User: How can a small binder grip a surface where greasy side chains sit among charged groups and exposed backbone? The target is a cupin type-2 domain-containing protein from a Gammaproteobacteria bacterium.

Target sequence: MKTTESLLTIAALALSMVLPSTAQAEGGVRHLFNINTVTDELKEIVPGQLFMRFWHGRDISVGVFRMVRNEQGHFPGKINRHGEEVAICTEGRLQMEIEGKTYFFGEGEVMIIPPQMPHTGTCLSDACTLVSWFTPDRTDEWGAEGNDDPELKFLDKSAE

Starting minibinder, 88 residues: MKIKLVRNKADIGHFIETEDGKVVFIGDDMVVPASEDLIMNIEKGEKLLEWYEKVKDKFYSEAKKPGEEVEVELSEEEGEELEKILNS

Backbone model:
């Protein structure tokens, strides 16, 4: 009868869900995070100017990038060559150069940057935040830093 | 030519400071100017990335730990190439 099978099915599903839930925050993938609250988790790449971190899936990585104008008035500019990138500006306004053209990339706007295409980005506002997705994943280039797995020994290599 | 070299704490590249005060961060896939007198564009950045590939192993052997700062003597050829790129 449907009730007996439902109880076994529910128990099996509950056990399966309990098993996955007992592996919370493990295995090199952070399933859920809020880009507005991860700013404190970014690694300082250029002191006072550039903060970055990646989170890795199997085939895609997500990166959060924050550029802040320092006291000397410098804006980070950079040349990037990597896999295909889809980026959204969530704060500020950037001037970008791609294929000899200049783009102004502001809040809510999305850029698609084909693989290995050199580009620049200069923050024109006091601060800029980008969220980007990359394929293939960038684990080989950036390690598994940023993944929320307590078993990952390389999760905090920069702190050693 | 002497430079100040800093191995980045996140271990993704190096800061390079020249005697005339130009500062640049160089990693495997990016170049970030870090001084006011250094203007960056795609061509200069690509040349810096190519130059960095030639010296990268030396830099990691000189600054052995993330965050370490050392002085490094560039060969005449390395230094001349760097200056040509930075002043282009």
């Amino acid at each position: 009868m449907k009730t007996t099978e439902s109880l076994l099915t529910i128990a099996a599903l509950a056990l399966s869900m309990v098993l996955p839930s007992t592996a919370q925050a493990e295995g090199g993938v952070r399933h859920l995070f809020n880009i507005n609250t991860v700013t404190d988790e970014l690694k300082e790449i250029v002191p006072g100017q550039l903060f970055m971190r990646f989170w890795h899936g199997r085939d895609i990585s997500v990166g959060v990038f924050r550029m802040v104008r320092n006291e000397q008035g410098h804006f980070p500019g950079k040349i990037n060559r990597h896999g295909e990138e889809v980026a959204i500006c969530t704060e500020g306004r950037l001037q970008m150069e791609i294929e000899g053209k200049t783009y102004f990339f502001g809040e809510g706007e999305v850029m698609i940057i084909p693989p290995q295409m050199p580009h620049t980005g200069t923050c024109l506002s006091d601060a800029c935040t980008l969220v980007s997705w990359f394929t293939p994943d960038r684990t080989d280039e950036w390690g598994a830093e940023g993944n929320d797995d307590p078993e990952l020994k390389f999760l905090d290599k920069s702190a050693e | 030519m002497k430079i100040k070299l800093v191995r980045n704490k996140a271990d993704i590249g190096h800061f390079i400071e020249t005697e005339d005060g130009k500062v640049v961060f160089i990693g495997d896939d990016m170049v970030v100017p870090a001084s006011e007198d250094l203007i960056m564009n795609i061509e200069k950045g690509e040349k810096l990335l190519e130059w960095y590939e030639k010296v990268k192993d030396k830099f990691y052997s000189e600054a052995k730990k993330p965050g370490e700062e050392v002085e490094v003597e560039l060969s005449e050829e390395e230094g001349e190439e760097l200056e040509k790129i930075l002043n282009s």

Advisor: It has to cover the nonpolar patches while giving nearby polar groups partners to replace water. At the start, binder I12, F15, F25, M30 and V32 lie across target I45, V46, P47, M52, P76 and W142, while I42 and L49 reach out from the binder's first helix. Binder N8 hydrogen-bonds to the target backbone, and D29 forms a salt bridge with target R138. All structures and binding effects here are computational estimates that only experiments could confirm.

User: What does E46P do in that first helix?

Advisor: It brings a large predicted loss, so the starting design remains the baseline. Binder E46 only grazes target I79 and P118, yet with proline the binder has no reliable placement. Proline lacks a backbone NH and may distort the helix.

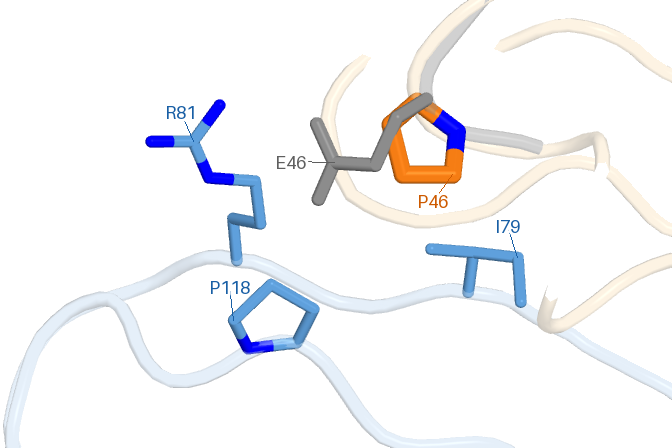
E46P is overlaid on the earlier pose near target I79, R81 and P118, with the old side chain gray, the new one orange and target residues blue. Here and below, any dashes link polar atoms that lie close in one sampled model; a bond that most other predictions lack is treated as absent in the text.

User: What about G27S, in a binder loop?

Advisor: This comes out ahead in the prediction and becomes the baseline. Neither glycine nor serine keeps a steady contact with the target at this stage. Elsewhere, binder L49 picks up target R81 and binder I12 leaves target I45. Serine may restrict the loop's flexibility, but the contacts do not establish a cause.

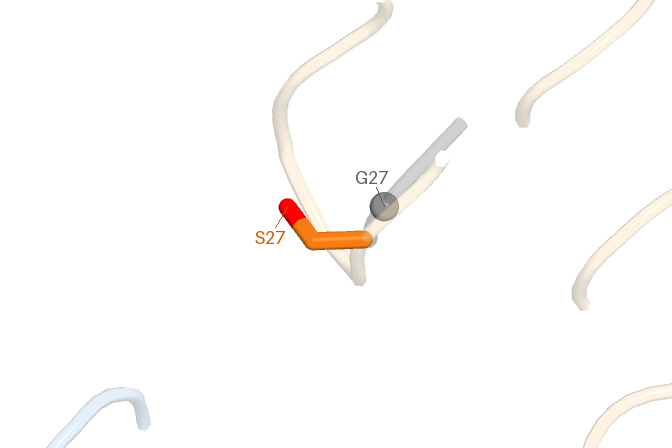
G27S is shown with no target residue close enough to draw.

User: And removing a loop charge with E36Q?

Advisor: The prediction is about level, so E36 stays. The glutamate brushes target Q72, and glutamine brushes N70, Q72 and H74, while binder M30 gains contact with target K78. Such light touches suggest that little depends on this charge.

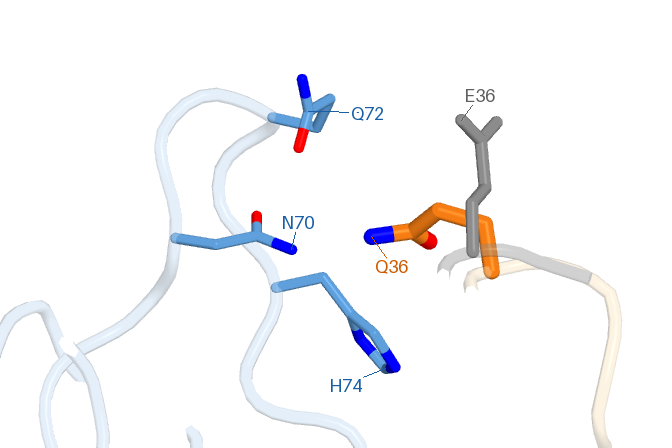
E36Q is shown beside target N70, Q72 and H74.

User: How does A10K fare?

Advisor: It falls far behind in the prediction and is dropped. The binder's loop alanine lightly touches target K43, E44, I45 and E145, whereas lysine leaves no trustworthy model of the complex. A long, positive side chain could crowd this spot or repel K43.

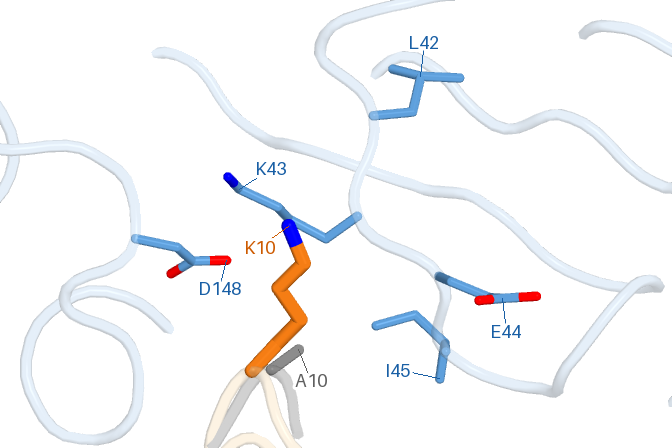
A10K is overlaid on the earlier pose near target K43, E44 and I45.

User: What about lysine in another loop, A34K?

Advisor: There is no clear predicted difference, and the baseline holds. Binder A34 has no lasting contact, while lysine rests against target V46, presumably through its hydrocarbon stem. Binder L49 loses target R81, which may offset any benefit.

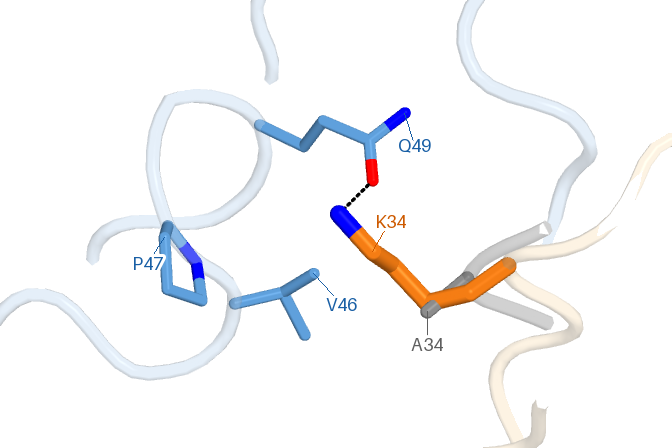
A34K is shown with target V46, P47 and Q49.

User: And A34V at the same position?

Advisor: That gives a predicted gain and joins G27S in the baseline. Valine also reaches target V46, while binder D29 gains a backbone hydrogen bond to target N80 and M30 meets target K78. Since lysine touches V46 too, contact alone seems insufficient. A compact, uncharged group probably suits this patch better.

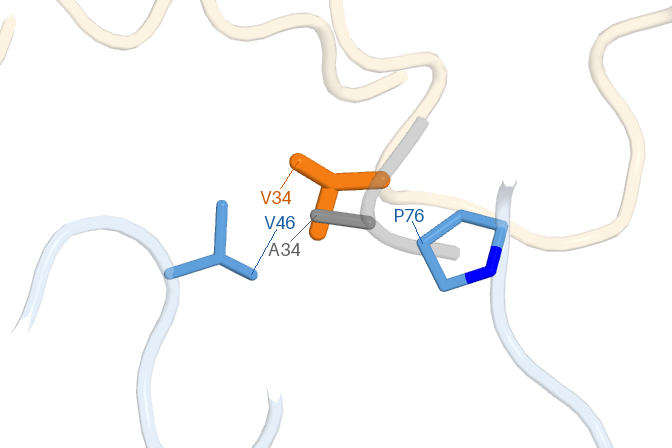
A34V is shown with target V46 and P76.

User: What happens with F15Y, on the binder's second strand?

Advisor: The predicted loss is large, so F15 stays. Phenylalanine lies against target V46 and P47. Tyrosine instead packs against target I45 and hydrogen-bonds to its backbone, and binder I12 regains I45, but binder N8 loses its own bond there. The added hydroxyl may compete with N8 while drawing the ring off its nonpolar seat.

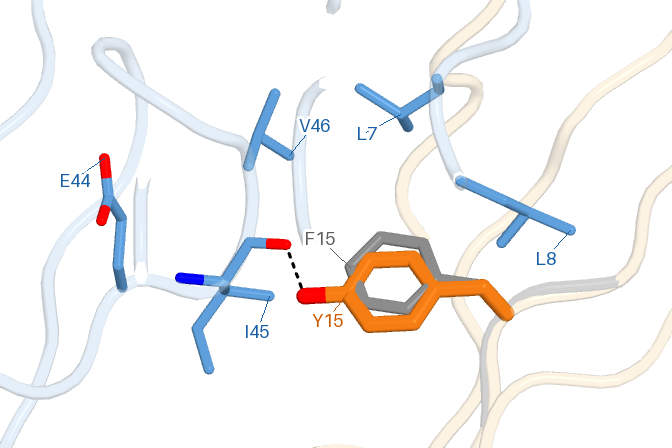
F15Y is shown near target E44, I45 and V46, with the old binder overlaid on the new pose.

User: What does I42P do in the first helix?

Advisor: It comes out behind in the prediction and is set aside. Binder I42 spans target E97, P118, H119 and T120, but proline keeps only E97 and T120. Binder D29 also loses its bond to target N80. The shorter ring probably cannot fill the same space.

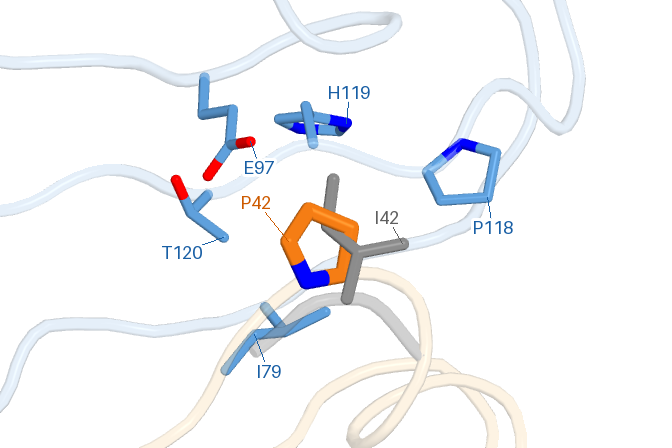
I42P is shown with target E97, P118, H119 and T120.

User: How about G45R, a turn further along?

Advisor: A large predicted loss leaves the baseline unchanged. Binder G45 just skims target I79. Arginine hydrogen-bonds to target T120 and the backbone of F75, but the binder shifts, separating M30 from target L50 and N80 and breaking the D29 bond to N80. Glycine's small size likely lets the helix sit close.

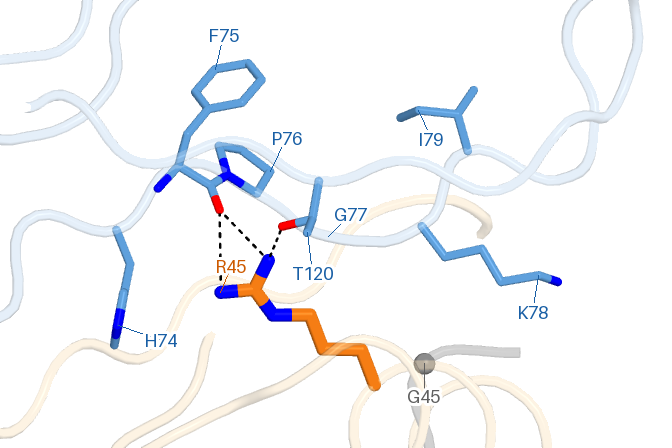
G45R is shown with target F75, I79 and T120.

User: What does the loop change I12M give?

Advisor: It gives a predicted loss and is not kept. Both side chains rest on target W142, but with methionine, binder N8 loses its bond to target I45 and binder V32 leaves target K78. The stiffer, branched isoleucine may hold the loop in a better position.

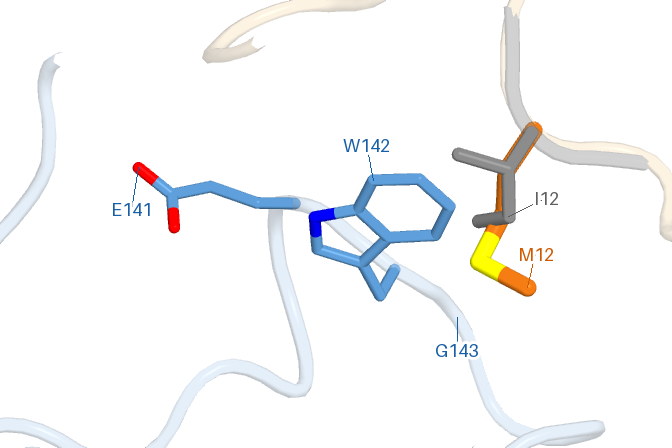
I12M is shown near target E141, W142 and G143, with the old binder overlaid on the new pose.

User: And N8M, in the same loop?

Advisor: This lands far behind in the prediction, so N8 remains. Methionine touches target I45 but cannot replace asparagine's hydrogen bond to its backbone. Binder F15 also loses target V46 and P47, and D29 loses its bond to target N80. That suggests the asparagine helps align the wider interface.

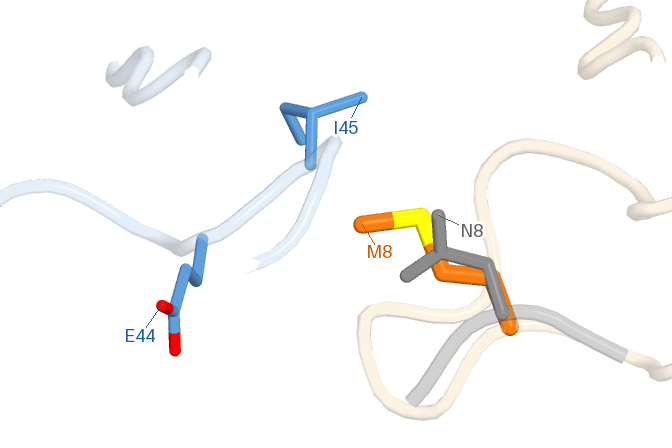
N8M is shown with target E44 and I45.

User: What about L49V, in the first helix?

Advisor: The result is a predicted loss, and leucine is retained. Binder L49 leans on target R81, whereas valine makes no steady contact, and the bond from binder D29 to target N80 disappears. Valine is probably too short, and it also favors helices less.

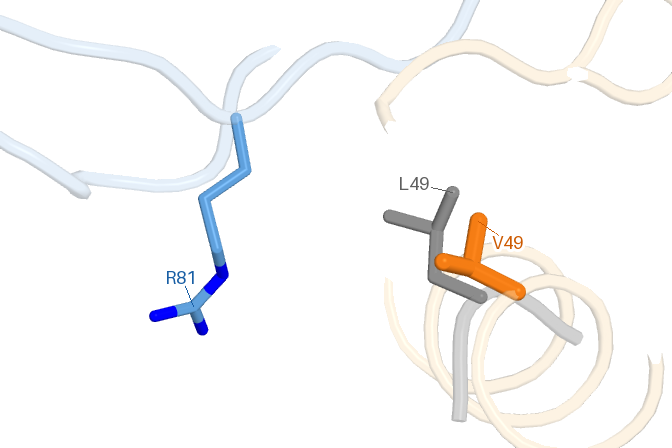
L49V is shown with target R81.

User: How does M30I do on the binder's fourth strand?

Advisor: It comes out far behind in the prediction, so M30 stays. Methionine reaches target L50, M52, K78, N80 and W142, while isoleucine keeps only M52 and W142. Binder E36 gains target Q72, but D29, V32 and L49 lose contacts with target N80, K78 and R81, respectively. This recess seems to need a long, flexible chain.

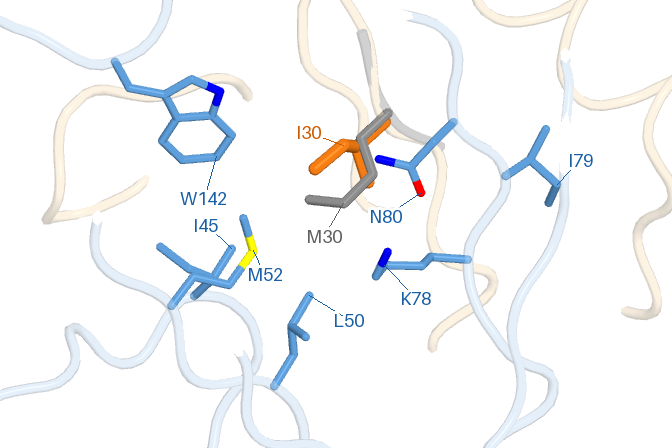
M30I is shown among target L50, M52, K78, N80 and W142.

User: And D29S, in the loop just before it?

Advisor: It yields a predicted gain and enters the baseline. Aspartate pairs with target R138 and hydrogen-bonds to W142, but sits near the like charge of E141. Serine gives up the salt bridge and the W142 bond, hydrogen-bonds to both R138 and E141, touches H82, and keeps the backbone bonds to N80 and R81.

Binder S27 and the backbone of D28 now also bond to target E141, although D28 brings its own negative charge close and V32 loses target K78. Removing the repulsion at position 29 plausibly lets the loop settle around E141.

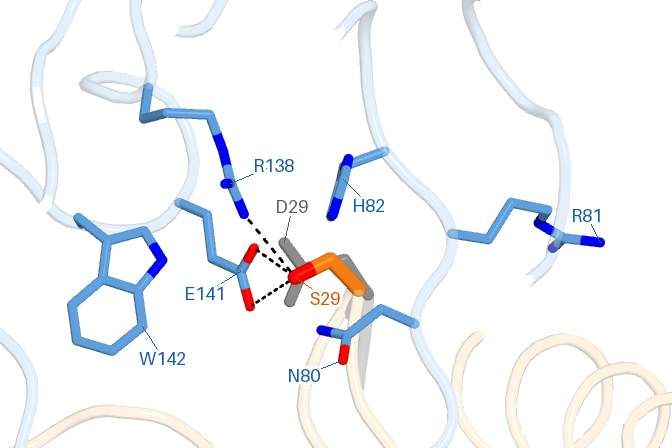
D29S is shown with target N80, R81, H82, R138, E141 and W142.

User: What does I12L do?

Advisor: It comes out behind in the prediction, and I12 stays. In this baseline, isoleucine touches target E141 and W142, while leucine keeps only W142. Together with methionine's result, this suggests that branching near the backbone matters here.

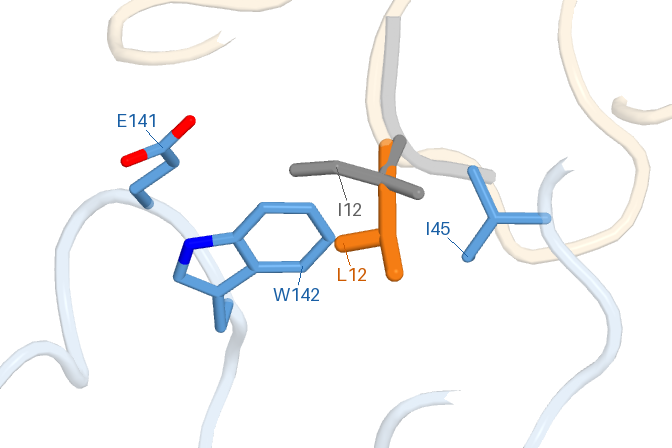
I12L is shown with target I45, E141 and W142.

User: Which design is best overall, and what does this target want?

Advisor: The best carries G27S/D29S/A34V, with a large predicted gain over the start and a confidently modelled interface.

Final sequence: MKIKLVRNKADIGHFIETEDGKVVFISDSMVVPVSEDLIMNIEKGEKLLEWYEKVKDKFYSEAKKPGEEVEVELSEEEGEELEKILNS

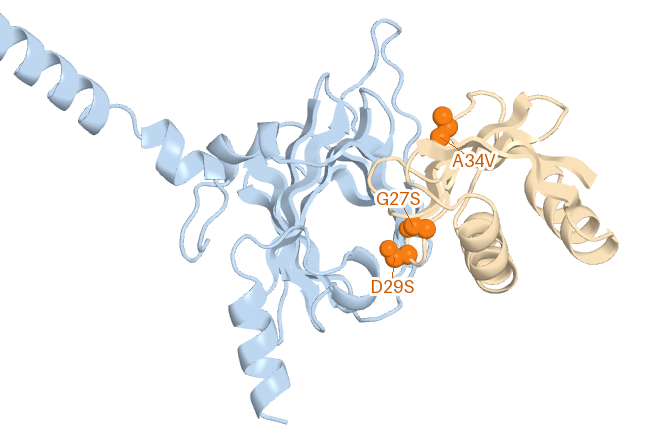
The final complex shows the target in pale blue, the binder in pale orange and the changed side chains as orange spheres.

The predictions favor shape-matched nonpolar binder residues: branched I12 on target W142, F15 on V46 and P47, flexible M30 among L50, M52, K78 and N80, I42 across P118 to T120, and L49 on R81. Compact valine suits position 34.

They also favor well-placed polar groups: binder N8 at the backbone of target I45, and neutral serines at 27 and 29 beside target E141. Binder E46 ends up in a salt bridge with target R81, and V31 pairs backbones with target I79.

They disfavor proline at binder positions 42 and 46, long positive side chains at 10 and 45, and a ring hydroxyl at 15. In these steps, a new hydrogen bond does not make up for disturbing the existing fit.